# Designing an antibody Fv against an HPr family phosphocarrier protein

Target, the HPr family phosphocarrier protein from Massilicoli timonensis: MKKLYHRIKDPLGLHARPAAKLAELARSYACRITIHSEDRSAVATRIVDVIELGIRHGEQICIIVNGEQEETACQALIDFCQKYL

Starting Fv, with heavy (HC) and light (LC) chains each numbered sequentially: VH: QVQLVQSGGGVVQPRRSLRLSCAASGFTFSKSSSHWVRQAPGKGLEWVAVIIDVGGPKYYADSVKGRFTVSRDNSKNTLYLQMNSLRAEDTSVYYCARRYYTVRGRGGPTELSDTWGQGTLVTVSS VL: QPVLTQPPSASGSPGQRVTISCSGSSSNLGFSKVNWYQQLPGTAPKLLIYSNDIRASGVPDRFSGSKSGTSASLAISGLQSEDEAVYYCAAWVLSENPSWVFGGGTKLTVL

Folding the sequences together gives this model.
Amino acid sequence: MKKLYHRIKDPLGLHARPAAKLAELARSYACRITIHSEDRSAVATRIVDVIELGIRHGEQICIIVNGEQEETACQALIDFCQKYL
Amino acid sequence: QVQLVQSGGGVVQPRRSLRLSCAASGFTFSKSSSHWVRQAPGKGLEWVAVIIDVGGPKYYADSVKGRFTVSRDNSKNTLYLQMNSLRAEDTSVYYCARRYYTVRGRGGPTELSDTWGQGTLVTVSS
Amino acid sequence: QPVLTQPPSASGSPGQRVTISCSGSSSNLGFSKVNWYQQLPGTAPKLLIYSNDIRASGVPDRFSGSKSGTSASLAISGLQSEDEAVYYCAAWVLSENPSWVFGGGTKLTVL
């Protein structure tokens, strides 16, 4: 299991466009990937659930990666967050 | 109206077991994060456990890990705390608490709804 | 283990303003949002403030919260006798073993 933490820099938060890109990235790995905000979470491949977390600019999130490809997926998600979130 | 009604407390000897219940009315436990929080007599609040709505992940305080189990029965709309291998330091009032997040209006901020049960006393003494 | 530190007591006179501090670390208040709870004697805690500074439904605007760095504060203006209670700060800490961390509580006396 791997975890990463990220503070949202996108002025619109984790909205539909980055949520769709995140879901696409998450589908490419044999891992369960979940987005956590406070005591609430969503599966990263489920775009609507991710949007419904209501994550805004300046909020911190934790992404949990669990599976065979967790090392590689975690690094890709770190790079994704820095580039798109 | 939303209520959490607790039952199952009492006096029990060390190393014995007890199951606490927390019945919901006015809503379903699915789609919310459900916590157990305890308070020893004259002391502060201590978090015990949670079952989170997405995929049902369960987390426990280190002090109860391996001894306590949280569960949810959707057919009875009830949250449980199974407490095994009880110790004197487990003596507390136990609260269940439901946290539910909604988005108010289209594009509005996330709003937290926080509901607590009335508490039930568990006394562990020999 | 994450720890949130509050003064054990506070006091004020009716009509005055009182503040209750909550000190944490980079691993809890530096990252997590703070919540504030009021507990009247013999009752369950009641949510006052969440997300650092948002009042829960039905909470009067004389209650306010703030967070800066690793410190948080609850302010009560226009102090009333019914505000006599124990106040807890709390945060959900996302760690390897996530937990809901409470401060030790501050007993507020209205003189």
């Amino acid at each position: 299991m791997k975890k990463l933490y990220h503070r949202i820099k996108d002025p619109l938060g984790l909205h539909a466009r980055p949520a769709a890109k995140l879901a696409e990235l998450a589908r490419s790995y044999a891992c369960r990937i979940t987005i956590h905000s406070e005591d609430r979470s969503a599966v990263a491949t489920r775009i609507v659930d991710v949007i419904e977390l209501g994550i805004r600019h300046g909020e911190q999130i934790c992404i949990i990666v669990n599976g065979e490809q967790e090392e590689t997926a975690c690094q890709a998600l770190i790079d994704f967050c820095q580039k798109y979130l | 109206q939303v209520q959490l009604v607790q039952s199952g407390g009492g006096v029990v000897q060390p190393r014995r077991s007890l199951r606490l219940s927390c019945a919901a009315s006015g809503f379903t436990f699915s789609k919310s994060s459900s916590h157990w929080v305890r308070q020893a007599p004259g002391k502060g609040l201590e978090w015990v456990a949670v079952i989170i709505d997405v995929g049902g992940p369960k987390y426990y305080a280190d002090s109860v890990k391996g001894r306590f189990t949280v569960s949810r029965d959707n057919s009875k709309n009830t949250l449980y705390l199974q407490m095994n291998s009880l110790r004197a330091e487990d003596t507390s009032v136990y609260y269940c608490a439901r946290r539910y997040y909604t988005v108010r209006g289209r594009g509005g901020p996330t709003e937290l709804s926080d509901t607590w049960g009335q508490g039930t006393l568990v006394t562990v003494s020999s | 283990q994450p720890v949130l530190t509050q003064p054990p007591s506070a006091s004020g006179s009716p009509g005055q303003r009182v503040t209750i501090s909550c000190s944490g670390s980079s691993s809890n208040l530096g990252f997590s949002k703070v919540n504030w709870y009021q507990q009247l004697p013999g009752t369950a805690p009641k949510l006052l403030i969440y997300s650092n500074d948002i009042r829960a439904s039905g909470v009067p605007d004389r209650f306010s919260g703030s967070k800066s760095g690793t410190s948080a504060s609850l302010a009560i203006s226009g102090l009333q006798s019914e505000d006599e209670a124990v106040y807890y700060c709390a945060a959900w800490v996302l760690s390897e073993n996530p937990s809901w961390v409470f401060g030790g509580g501050t007993k507020l006396t209205v003189l």

All structures and binding effects described here come from computation, not measurement.

## HC I52->H / LC G30->D / LC W92->H

HC I52 rests against target D39, and LC G30 grazes target R7 and Q60. LC W92 lies against target E38 and D39, hydrogen-bonding to the E38 backbone. Do these mutations disrupt association?

Prediction: Yes, association is disrupted, and the starting Fv remains the working design. No reliable pose emerges. Poorer packing around the target's acidic E38–D39 loop may contribute, but no single mutation can be blamed.

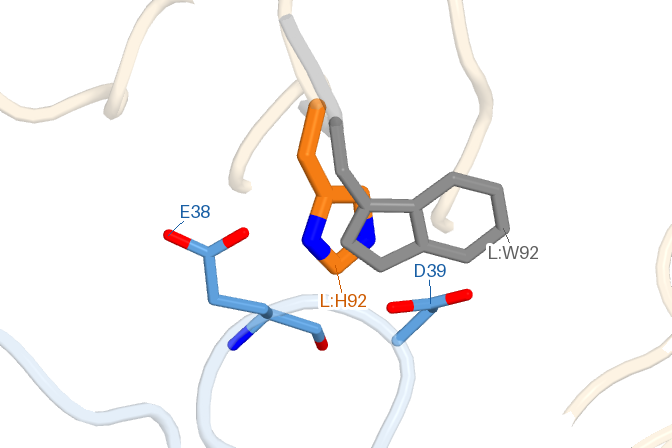
LC W92->H near target E38 and D39, overlaid on the earlier pose, with the old side chain gray, the new orange and target residues blue. Each close-up shows one of several predicted models, with close polar atoms joined by dashes; some don't hold up in repeat predictions, and the text doesn't count them.

## HC S33->Y / LC S95->Y

HC S33 hydrogen-bonds to the backbone of target D39, and the LC S95 backbone to target K3. Do two tyrosines weaken or strengthen association?

Prediction: They weaken it, and both are dropped. The model cannot place this variant confidently, perhaps because a bulky ring crowds a site suited to serine.

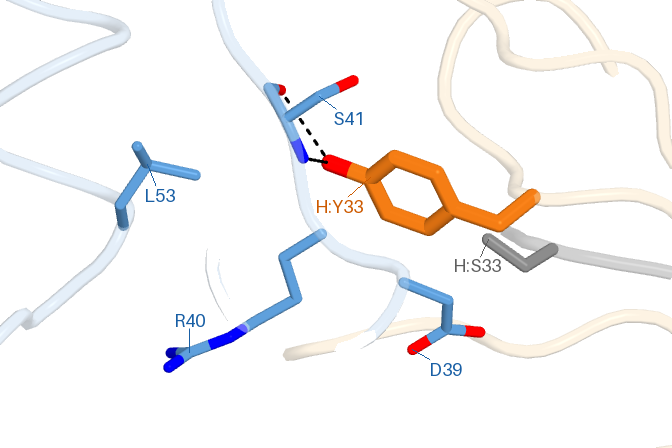
HC S33->Y near target D39, R40, S41 and L53.

## HC P57->T

HC P57, in CDR-H2, makes no lasting target contact. Gain, loss or no change from threonine?

Prediction: Gain, and this becomes the working design. HC T57 only brushes target R32 and S41, so removing proline's backbone constraint may matter more than these contacts.

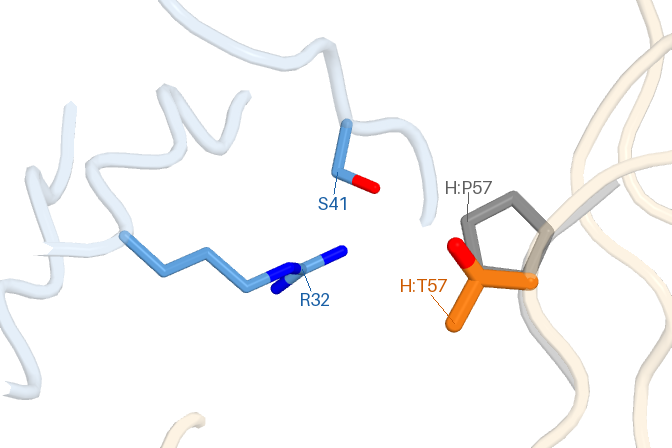
HC P57->T near target R32 and S41, with the old binder overlaid on the new pose.

## HC S33->G / HC T110->D

HC S33 now hydrogen-bonds to both backbone and side chain of target D39, while HC T110 skims target G54 and R56. If built, would this variant beat the working design?

Prediction: Probably not; it would fall short. HC D110 forms a salt bridge with target R56, but HC G33 keeps only a backbone bond to target D39, and HC Y101 loses its bond there. The new bridge apparently cannot repay those losses.

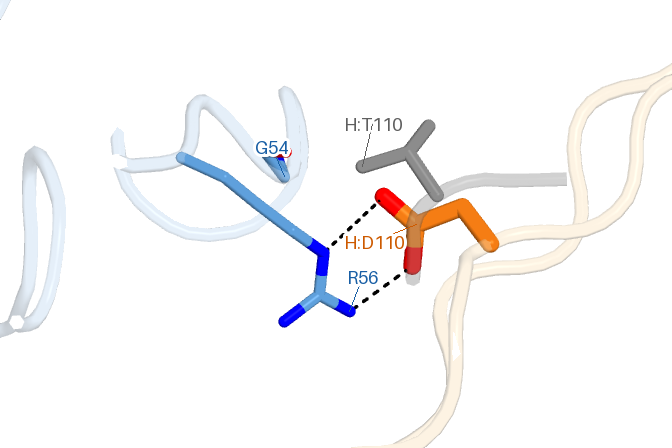
HC T110->D near target G54 and R56, with the old binder overlaid on the new pose.

## HC G108->T / LC E96->L

HC G108 is in marginal contact with target R56, and LC E96 leans on target M1. Would swapping in this variant improve our hit?

Prediction: No, it is a lateral change and is not kept. The HC T108 backbone bonds to target R56, and LC L96 touches target M1 and N66. These contacts may be too peripheral to matter.

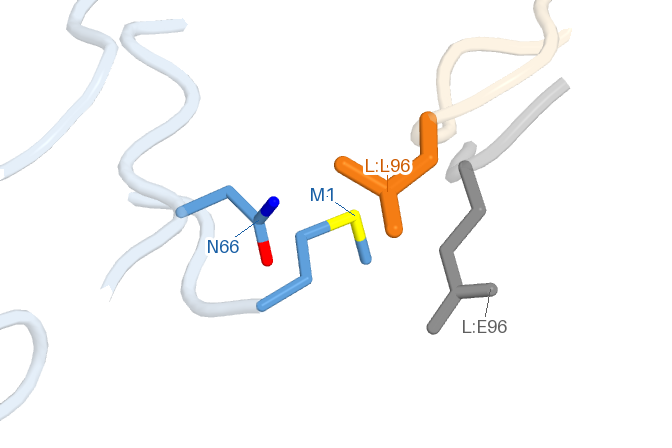
LC E96->L near target M1 and N66.

## HC R99->G / HC Y101->I

In CDR-H3, HC R99 forms a salt bridge with target D39. HC Y101 hydrogen-bonds to the same aspartate and lies against target R40. Do these mutations favour or disfavour complex formation?

Prediction: They strongly disfavour it and are discarded. No dependable pose is found. Neither new side chain offers charge or a hydrogen bond, so target D39 presumably loses two partners at once.

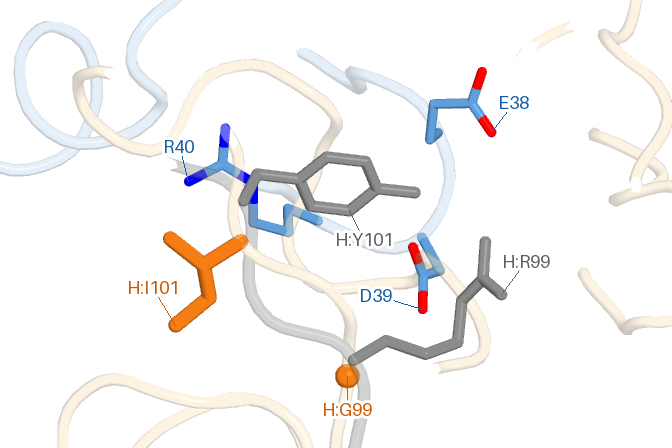
HC R99->G / HC Y101->I near target E38, D39 and R40, overlaid on the earlier pose.

## HC V103->F / LC F31->Y / LC P98->Q

HC V103 grazes target G54, LC F31 grazes target Q60, and LC P98 has no regular partner. Do these mutations disrupt association?

Prediction: No, association is promoted, and all three enter the working design. HC F103 packs against target E52 and G54, LC Y31 settles onto target Q60, and LC Q98 brushes target Y5, E38 and C62. Fuller surface coverage plausibly outweighs a lost salt bridge from HC K31 to target E52.

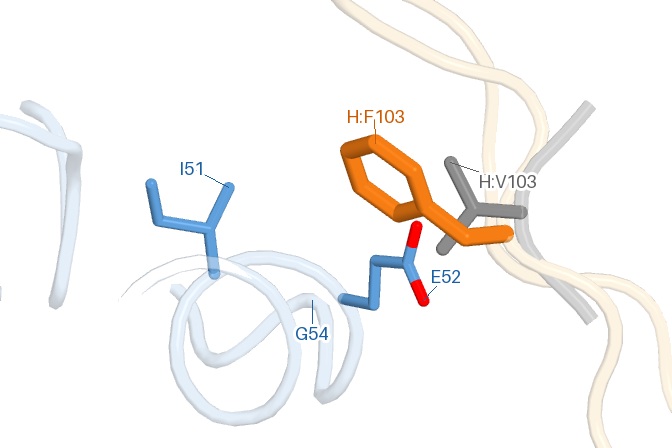
HC V103->F near target I51, E52 and G54, with the old binder overlaid on the new pose.

## HC K31->R

HC K31, in CDR-H1, now has no persistent target contact. Does arginine weaken or strengthen association?

Prediction: It does neither, so lysine stays. HC R31 forms salt bridges with target D49 and E52, but HC S33 loses its bond to the target D39 backbone, possibly cancelling the benefit.

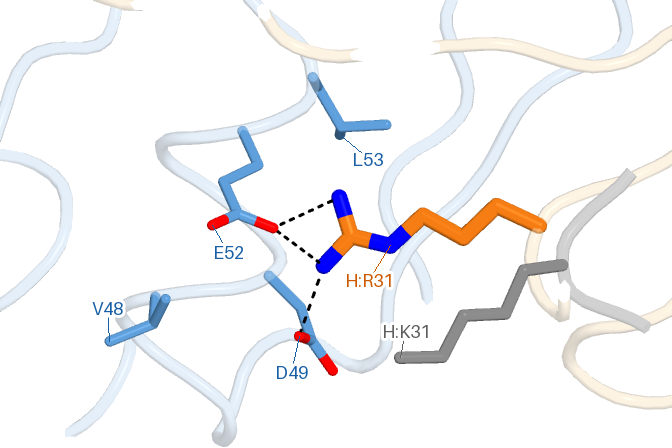
HC K31->R near target V48, D49, E52 and L53.

## HC H35->Y

HC H35 sits against target D39 and hydrogen-bonds to it. Gain, loss or no change from tyrosine?

Prediction: Loss, so histidine stays. HC Y35 hardly contacts target D39, and HC S33 also loses a bond to it. The longer side chain probably fits poorly around the aspartate.

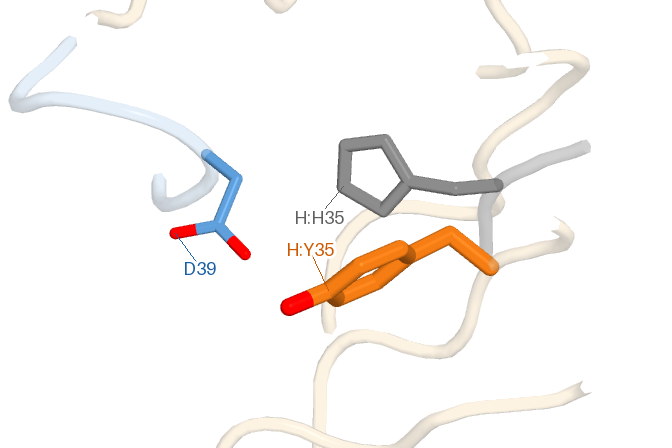
HC H35->Y near target D39.

## HC V54->G

HC V54 lies against target S41 and A42, its backbone bonding to S41. Would a glycine variant outperform the working design?

Prediction: Probably not; they would be even, and valine stays. HC G54 makes no steady contact, and HC S33 loses its bond to the target D39 backbone. The valine's contacts seem dispensable.

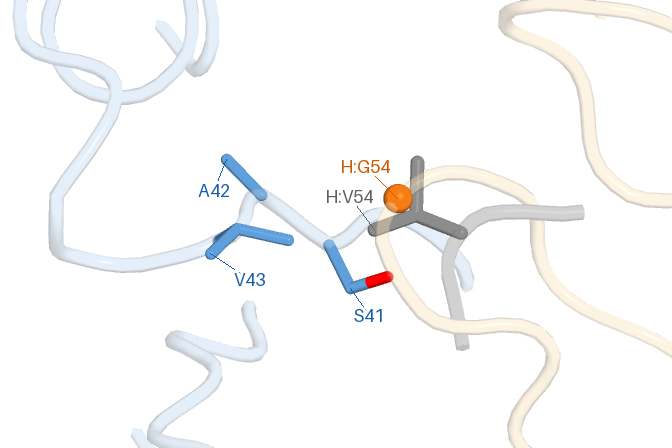
HC V54->G near target S41, A42 and V43.

## HC G55->V / LC L94->F

HC G55 has no consistent partner, while LC L94 rests on target Y5 and Q60. Would adopting this variant improve our hit?

Prediction: Yes, an improvement, and both mutations carry forward. HC V55 covers target T34, S41 and A42, and LC F94 adds target E38 to the leucine's contacts. Extra nonpolar packing on the target's strands is a likely reason, though the two contributions cannot be separated.

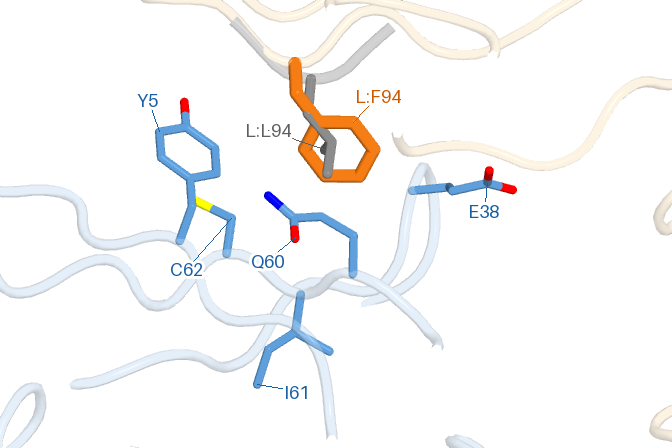
LC L94->F near target Y5, E38, Q60 and C62.

## HC I52->D / HC V54->G

HC I52 lies against target D39 and R40, and HC V54 against target S41. Is complex formation favoured or disfavoured by this pair?

Prediction: Favoured, giving a new working design. HC D52 touches target R40 and hydrogen-bonds to the backbone and side chain of target S41, which HC G54 merely grazes. HC Y59 gains a bond to target H36, while HC R99 loses its salt bridge. Since glycine alone was neutral earlier, the aspartate probably drives the gain, perhaps helped by the extra room.

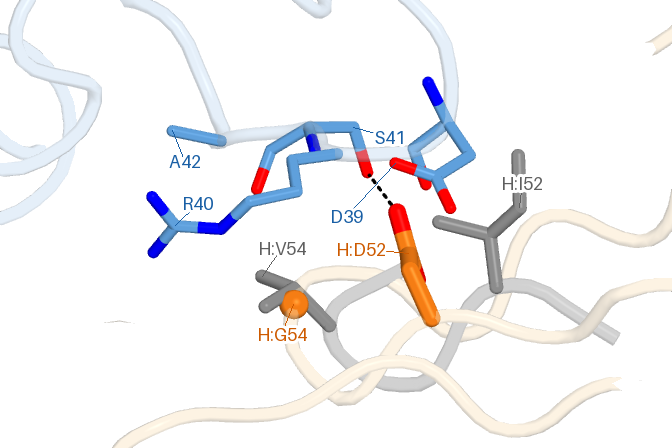
HC I52->D / HC V54->G near target D39, R40, S41 and A42.

## HC D52->H / LC Q98->V

HC D52 holds target S41 and touches target R40, while LC Q98 rests on target Y5. Do these mutations disrupt association?

Prediction: Yes, severely, and neither is kept. The pose shifts: HC H52 still bonds to target S41 but trades R40 for D39, and LC V98 loses contact. Both designs with HC H52 fare badly, hinting at a poor fit, though both carry other mutations.

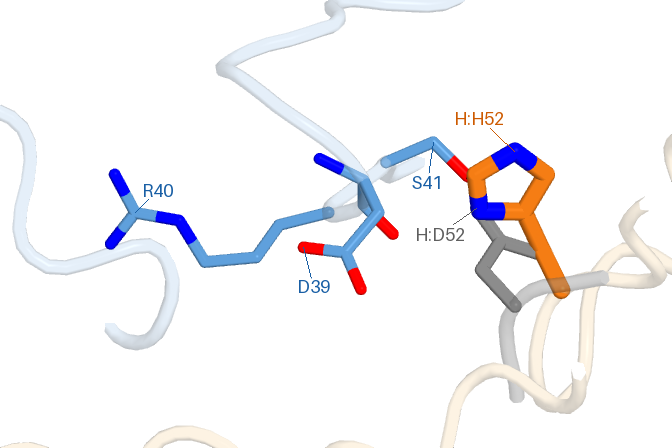
HC D52->H near target D39, R40 and S41.

## LC K33->S / LC W100->L

LC K33 forms a salt bridge with target E59. LC W100 lies against target E38 and D39, hydrogen-bonding to D39. Does this variant weaken or strengthen association?

Prediction: It weakens it greatly and is set aside. The binder repositions, LC S33 bonds to target E38 instead, and LC L100 loses contact. Giving up both a charge pair and a broad ring against the acidic loop is the likely cost.

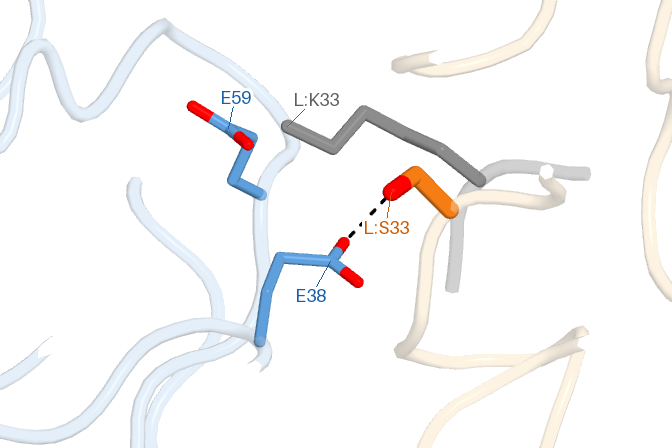
LC K33->S near target E38 and E59.

## HC S33->N / HC F103->N / LC Q98->W

HC S33 bonds to target D39, HC F103 covers target I51, E52 and G54, and LC Q98 touches target Y5. Gain, loss or no change?

Prediction: A large loss, so the working design stands. In a shifted pose, HC N33 bonds to the target D39 backbone, HC N103 makes no stable contact, and LC W98 meets target H36, C62 and I64. Lost phenylalanine packing or displacement by the tryptophan could each contribute.

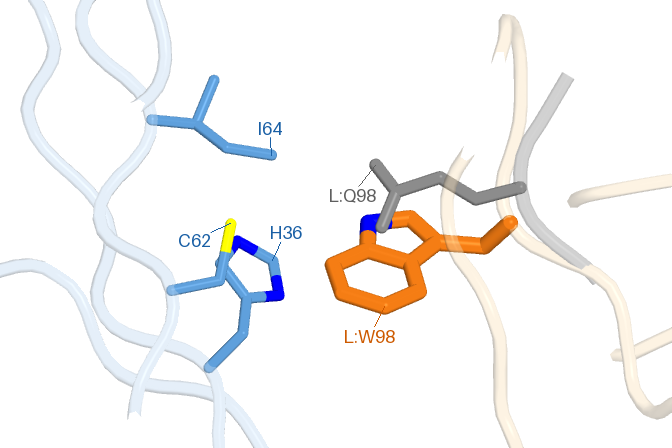
LC Q98->W near target H36, C62 and I64, with the old binder overlaid on the new pose.

## HC K31->R

HC K31 now forms a salt bridge with target D49. In this changed background, would an arginine variant beat the working design?

Prediction: Most likely, yes, and it is adopted. HC R31 has no steady contact, so its own interactions do not explain the gain. HC S33, D52 and D53 all add contacts with target D39, although others are lost. The effect seems indirect and dependent on context, since this mutation was neutral earlier.

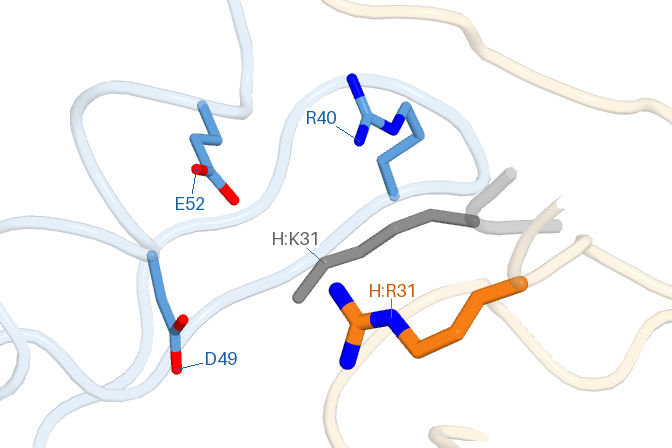
HC K31->R near target R40, D49 and E52.

## What this target wants from a binder

That last design is the best overall, with a confidently modelled interface and predicted binding far better than the starting Fv's.

Final sequence: VH: QVQLVQSGGGVVQPRRSLRLSCAASGFTFSRSSSHWVRQAPGKGLEWVAVIDDGVGTKYYADSVKGRFTVSRDNSKNTLYLQMNSLRAEDTSVYYCARRYYTFRGRGGPTELSDTWGQGTLVTVSS VL: QPVLTQPPSASGSPGQRVTISCSGSSSNLGYSKVNWYQQLPGTAPKLLIYSNDIRASGVPDRFSGSKSGTSASLAISGLQSEDEAVYYCAAWVFSENQSWVFGGGTKLTVL

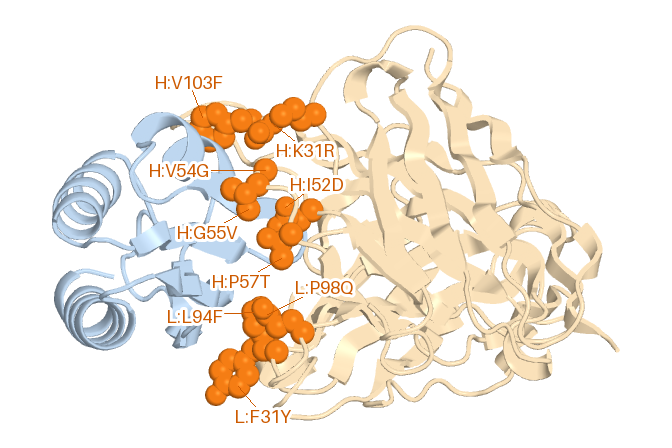
The final complex, with the target pale blue, the binder pale orange and side chains that differ from the start as orange spheres.

The predictions favour surrounding target D39 with polar partners: small HC S33, hydrogen-bonding HC H35 and Y101, and positive HC R99. Alongside, acidic HC D52 bonds to target S41 and HC D53 pairs with target R40. LC K33 supplies a positive charge for target E59.

Around this core, the predictions favour broad packing: LC W92 and W100 on target E38, LC Y31 and F94 on target Q60, LC Q98 on target Y5, HC V55 on target T34 and A42, and HC F103 on target I51, E52 and G54.

They argue against crowding or removing the partners of target D39, placing histidine at HC 52, or shrinking the contacting aromatics, though most of this evidence comes from combined mutations. Extra salt bridges at the edge bring no predicted gain when hydrogen bonds to target D39 are lost in exchange.